Minibinder designs against a flavodoxin-like domain-containing protein from Candidatus Bipolaricaulota

Target sequence: MKTAVVYYSRFGTTRIVATALAQELGAEVREIKAVRECGFMGMGFRSVFGIRMPIRPMNLDFAGVERVVLCTPIWAGKPANPARTFLQEAKLEGKKLAIAFTTGGGETGPALEAVRKLAAGKGVEVKLLGAIVTRNKDEGKLRAEGKGLAGKLAG

Starting binder sequence: SEELEREKEEIEEMLDDLKEADKFLEKAAGYDEKQAREVKKKFLKFLKENGEVDTEFFINLFENFNLKEIREVIKRRIKFFEDQLEEMQ

In silico complex, binder last:
């Protein structure tokens, strides 16, 4: 199945997970970049207040791709704001969408529901691939867990 | 010199973030008590769930104070770092 991995990463841990997953799948990689990044307090407050974060130009057309895997950190119970902007703007109609979260801990349900709301009306079914807890994990362990997510896409 | 300039940049980034926090806390000052509690609760959850930054100070702050008191702490920290930058000139 032709797959593209799309990720947003503020501190690099999601990049490690996403690129390891993409390497394992032989998938292309697309990075979501915010036009202007925020600091730590901004991450929390922008999520709580629902502040849209514009993203830099990128290829939002997935013609020829059957499945998109979105890798994003969770900010205050939602996908990171740039990943939410991607979901609003990307041409995902008719595609399979899988979500991998990175988090310091806690529940993923609200963040998955937020993805489902943003994907509503696009004719896209959303699958939770998994959540990787980043707390106290070095790059080697994060890479191994990212590769492990590929097995959940088999079938 | 290179170290001093890097240190200045780090303080400036902290200030920008604190000033953004102050703007949101100012907006929340207009909220009723229920709305203010929801903002505090959601932000406290964000602090507790973050594994990439040391958040102990802010967790203690948000656990023990209302948003107006928290804003005053943020304003004092902004002043402290502004004074530090001025001394580094």
């Amino acid at each position: 199945m032709k797959t593209a991995v799309v990720y947003y990463s503020r501190f690099g841990t999601t990049r490690i997970v996403a690129t390891a997953l993409a390497q394992e799948l032989g998938a292309e990689v697309r990075e979501i970049k915010a036009v202007r990044e925020c600091g730590f307090m901004g991450m929390g407050f922008r999520s709580v207040f629902g502040i849209r974060m514009p993203i830099r130009p990128m290829n939002l057309d997935f013609a020829g791709v059957e499945r998109v895997v979105l890798c994003t950190p969770i900010w205050a119970g939602k996908p990171a704001n740039p990943a939410r902007t991607f979901l609003q703007e990307a041409k995902l109609e008719g595609k399979k969408l899988a979500i991998a979260f990175t988090t310091g801990g806690g529940e993923t349900g609200p963040a998955l529901e937020a993805v489902r709301k943003l994907a509503a009306g696009k004719g896209v079914e959303v699958k939770l691939l998994g959540a990787i807890v980043t707390r106290n994990k070095d790059e080697g362990k994060l890479r191994a867990e990212g590769k492990g997510l590929a097995g959940k896409l088999a079938g | 010199s290179e170290e001093l300039e890097r240190e200045k940049e780090e303080i400036e980034e902290m200030l920008d973030d604190l000033k953004e926090a102050d703007k949101f806390l100012e907006k929340a000052a207009g909220y009723d008590e229920k709305q203010a509690r929801e903002v505090k609760k959601k932000f406290l959850k964000f602090l507790k769930e973050n594994g990439e930054v040391d958040t102990e100070f802010f967790i203690n702050l948000f656990e023990n104070f209302n948003l107006k008191e928290i804003r005053e702490v943020i304003k004092r920290r902004i002043k402290f770092f502004e004074d530090q930058l001025e001394e580094m000139q």

All structures and binding effects described here came from computation rather than measurement.

The design containing proline in place of Glu49, in the binder's second helix, was predicted to bind far more loosely. The backbone hydrogen bond to target Gly104 survived, but neighboring Asn50 lost its bond to target Arg135. Proline may have strained the end of the helix.

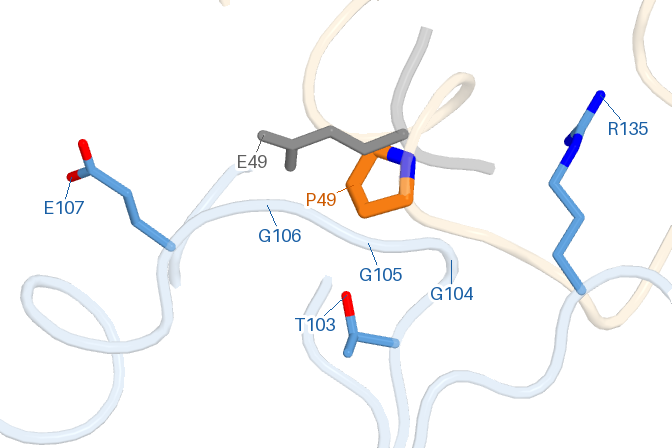
Proline in place of Glu49 near target Gly104 and Arg135, with the old side chain gray, the new one orange and target residues blue. These views use one predicted model apiece and draw its polar contacts as dashes; only those that persist from model to model count as bonds in the text.

Valine in place of Tyr31, alanine in place of Asn50 and glutamine in place of Glu52 were worth a look because together they hardly moved predicted binding. These loop substitutions gave up packing on target Phe49 and hydrogen bonds to target Arg135 and Thr13, suggesting that those contacts mattered little. They were not kept.

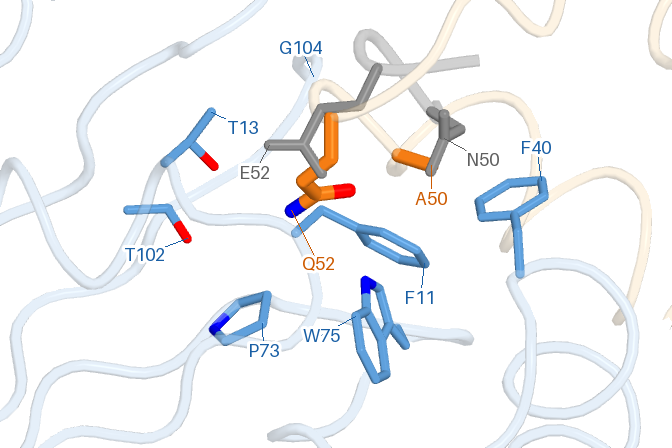
Glutamine in place of Glu52 and alanine in place of Asn50, near target Phe11, Thr13 and Phe40.

The computed verdict on tyrosine in place of Phe24, in the first helix, was improved binding. The ring still lay against target Phe45, Phe49 and Ile51 but left Arg46, while binder Glu52 gained a hydrogen bond to target Thr134. The new hydroxyl had no evident partner, so the cause was unclear. This became the best design so far.

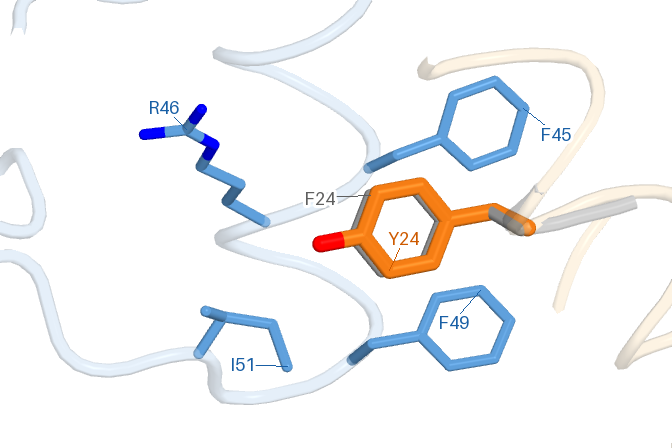
Tyrosine in place of Phe24, beside target Phe45, Arg46, Phe49 and Ile51.

With aspartate engineered in place of Phe46, in the second helix, the model made the binder a much looser partner. Phenylalanine had nestled among target Phe40, Met43, Gly44, Trp75 and Ala76. Aspartate reached only Ala76, and its hydrogen bond to that backbone probably could not repay putting a charge in a hydrophobic pocket.

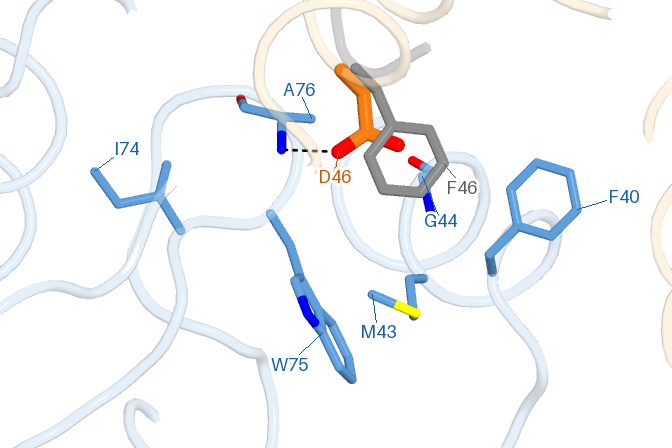
Aspartate in place of Phe46, with target Phe40, Met43, Trp75 and Ala76.

Honestly, the design with lysine in place of Leu25 looked like a large step backward in the prediction. This first-helix leucine had rested on target Phe45. With lysine, no reliable binding arrangement emerged, perhaps because a charge suited that oily spot poorly.

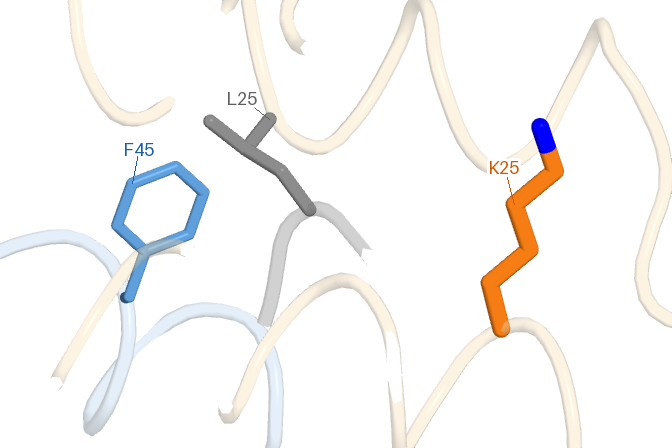
Lysine in place of Leu25, overlaid on the earlier design's pose beside target Phe45.

The sequence containing methionine in place of Phe43, leucine in place of Phe46 and tyrosine in place of Gly51 was predicted to bind far more loosely. In the second helix, Met43 traded target Met41 for Val48, and Leu46 fell short of target Phe40 and Met43. Tyr51 added loop packing around target Thr134 and Arg135. Losing the aromatic rings plausibly hurt, though no substitution could be blamed individually.

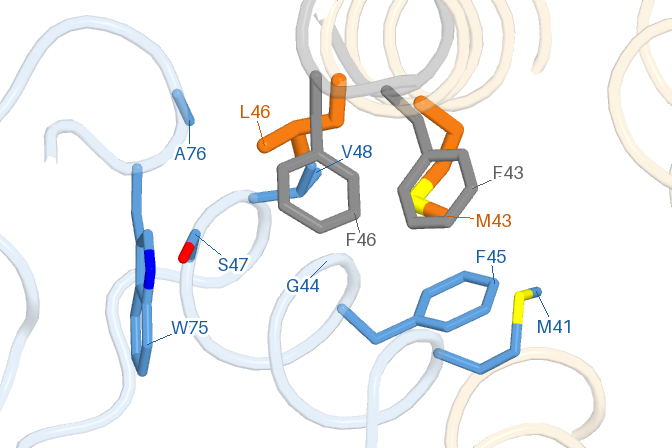
Leucine in place of Phe46 and methionine in place of Phe43, near target Met41, Phe45 and Trp75.

Tyrosine in place of Leu25 merited a look because it sharply impaired modelled binding. It touched target Phe45 as leucine had, and the only contact lost was the bond from binder Glu52 to target Thr134. That explained little, though the bulkier, more polar ring may have fitted poorly.

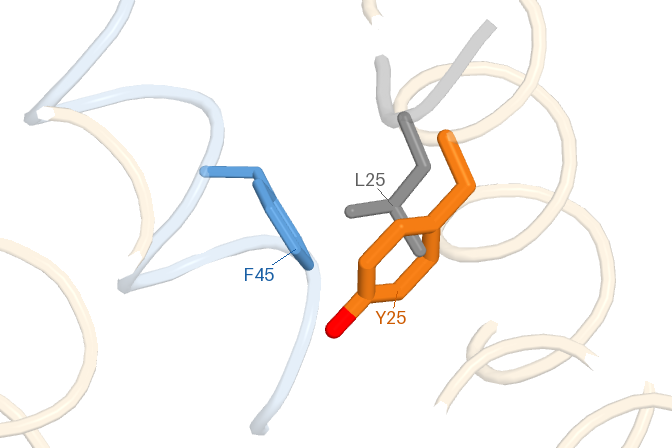
Tyrosine in place of Leu25, beside target Phe45.

For isoleucine in place of Leu15, leucine in place of Lys45 and proline in place of Gly51, the computed verdict was improved binding. Position 15, in the first helix, stayed off the interface. Leu45, in the second, gained a hydrophobic contact with target Ala76, and Pro51 settled against target Arg135, possibly stiffening its loop. Binder Glu49 now packed on target Ile74 and Ala76 and bonded to the latter's backbone, although Asn50 lost its bond to target Arg135. The credit could not be divided, and all three substitutions joined Tyr24 in the best design so far.

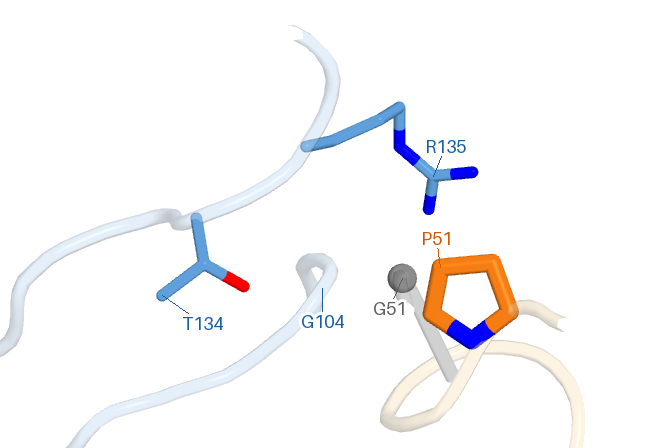
Proline in place of Gly51, near target Gly104, Thr134 and Arg135.

Engineering in arginine in place of Lys41, leucine in place of Phe58 and leucine in place of Arg77 gave a far looser predicted partner. The binder docked differently. Leu58, in the third helix, met target Phe45 where phenylalanine had met Met41. Leu77, in the fourth, newly touched target Gly44, Phe45 and Val48, while position 41 still made no steady contact. The added hydrophobic surface may have encouraged the shift.

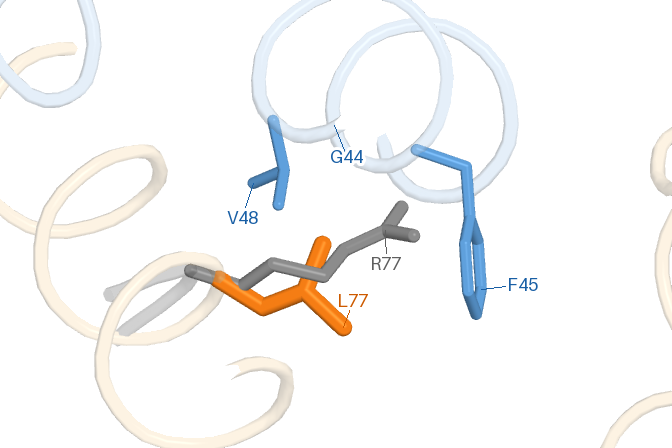
Leucine in place of Arg77, with the old binder overlaid on the new pose near target Gly44, Phe45 and Val48.

The design with isoleucine in place of Phe46 frankly looked like a major setback in the model. Isoleucine kept target Gly44 and Ala76 but lost Phe40, Met43 and Trp75. Hydrophobicity alone seemed insufficient without the reach of the ring.

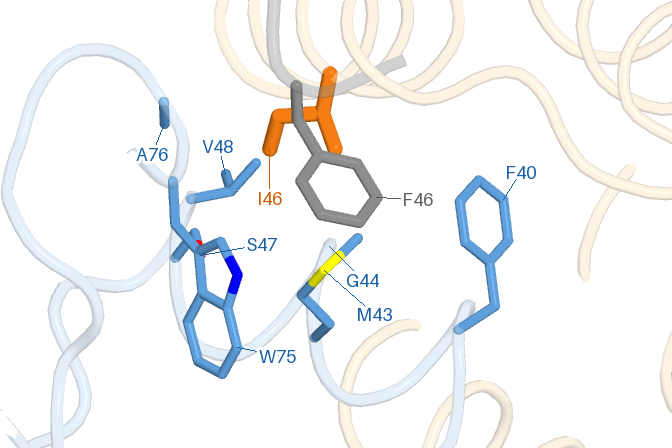
Isoleucine in place of Phe46, with target Phe40, Met43, Gly44, Trp75 and Ala76.

The sequence containing serine in place of Leu25, leucine in place of Ala28 and aspartate in place of Glu49 was expected to bind more loosely. Ser25 lost hold of target Phe45, while Leu28, also in the first helix, gained packing on target Phe49. The shorter Asp49 bonded to target Thr103 but gave up Ile74, Ala76, Gly77 and Gly104. Either loss could have contributed.

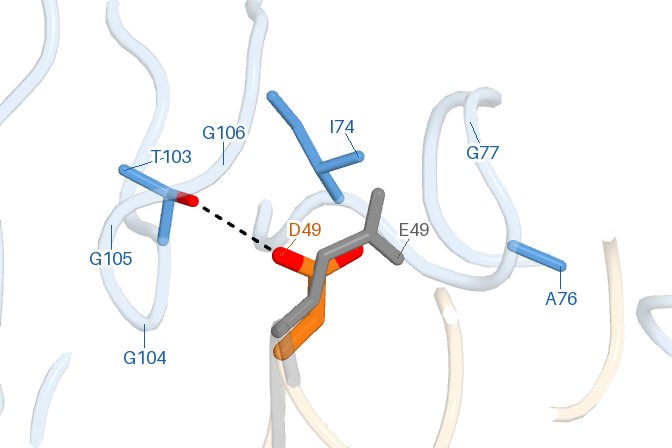
Aspartate in place of Glu49, near target Ala76, Gly77, Thr103 and Gly104.

Asparagine in place of Phe46 deserved a look because it greatly weakened predicted binding. It touched target Gly44 and bonded to the Ala76 backbone, but missed Phe40, Met43 and Trp75. Since asparagine is neutral, poor filling of the pocket seemed a better common explanation at this position than charge.

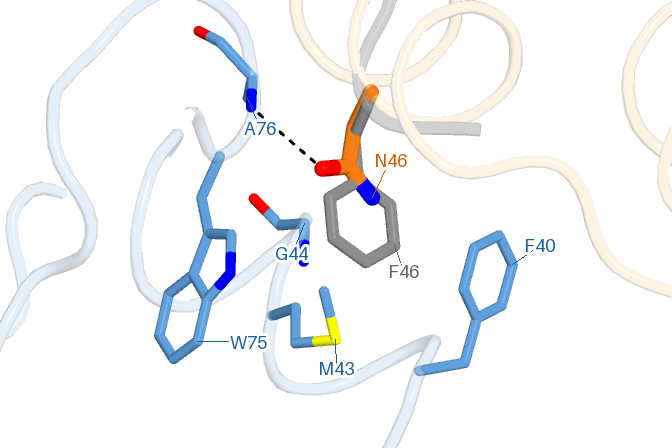
Asparagine in place of Phe46, with target Phe40, Gly44, Trp75 and Ala76.

The computed verdict on phenylalanine in place of Tyr24 was essentially unchanged binding. The restored ring regained target Arg46 and kept Phe45, Phe49 and Ile51. Tyrosine stayed, but its earlier advantage now looked uncertain or dependent on the surrounding sequence.

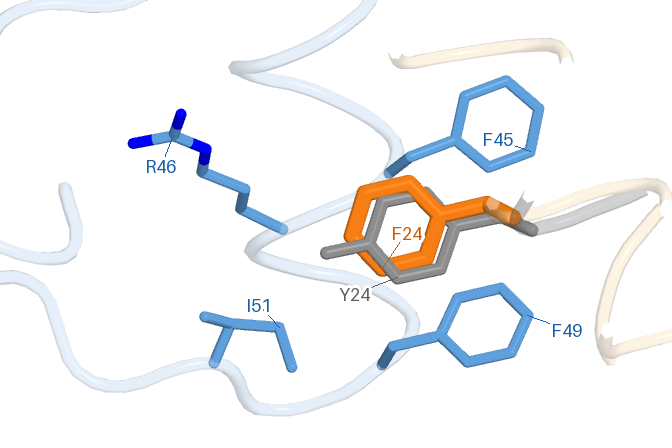
Phenylalanine in place of Tyr24, beside target Phe45, Arg46, Phe49 and Ile51.

With serine engineered in place of Glu49, the target was predicted to find the binder a looser partner. The backbone bond to target Gly104 remained, but packing on Ile74 and Ala76 and bonds to the Ala76 and Gly77 backbone disappeared. Serine was presumably too short to reach that loop.

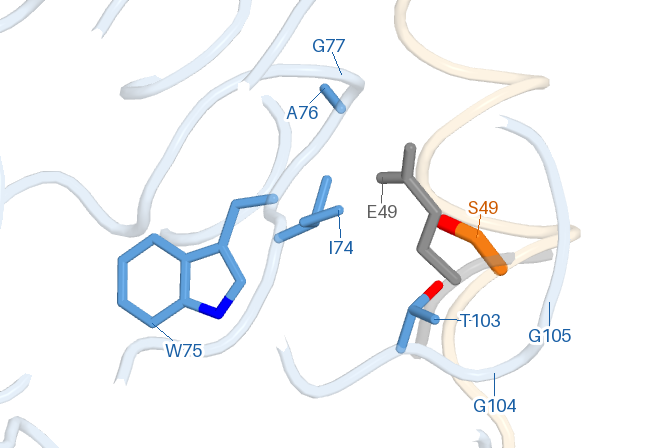
Serine in place of Glu49, near target Ile74, Ala76, Gly77 and Gly104.

Honestly, the design with glycine in place of Ala21, in the first helix, looked like an improvement in the model. Alanine had pressed on target Met41 and Phe45, which glycine only grazed. Meanwhile binder Asp17 gained a hydrogen bond to the target's Gly39 backbone, Leu18 reached target Met41, and Phe43 reached target Phe40. Removing the methyl group may have let the helices sit closer, outweighing glycine's usual cost to helix stability. The substitution was kept.

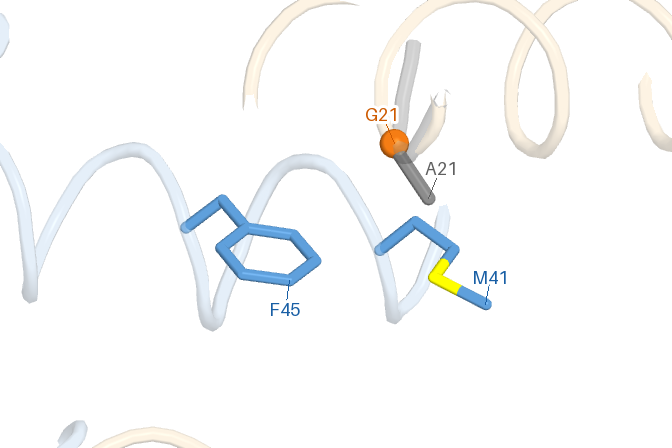
Glycine in place of Ala21, beside target Met41 and Phe45.

That design was the best overall and was predicted to bind far better than the start, with a confidently modelled interface. It carried Ile15, Gly21, Tyr24, Leu45 and Pro51.

Final binder sequence: SEELEREKEEIEEMIDDLKEGDKYLEKAAGYDEKQAREVKKKFLLFLKENPEVDTEFFINLFENFNLKEIREVIKRRIKFFEDQLEEMQ

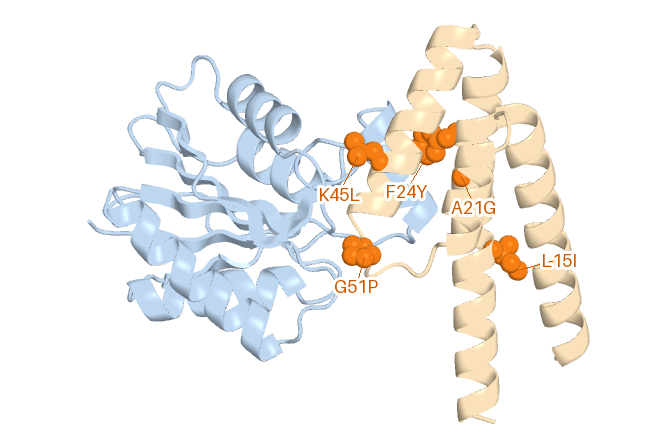
The final complex, with the target pale blue, the binder pale orange and side chains that differ from the start as orange spheres.

Overall, the predictions favored hydrophobic coverage of the target's helix from Phe40 to Phe49. On the binder, that meant phenylalanine at 46 reaching toward target Trp75, leucine at 25 against target Phe45, either phenylalanine or tyrosine at 24, and room left by glycine at 21. Phe43 and Phe58 lay on the same patch, and Leu45 and Pro51 extended the interface, though none was tested alone.

Among the binder's polar residues, the long Glu49 was favored for reaching the backbone of target Ala76 and Gly77. Asp17, bonded to the target backbone from Gly39 to Gly42, and Glu20, paired with target Arg46, were present but never varied. The predictions argued against smaller, nonaromatic side chains at 46, lysine or tyrosine at 25, and proline or short side chains at 49.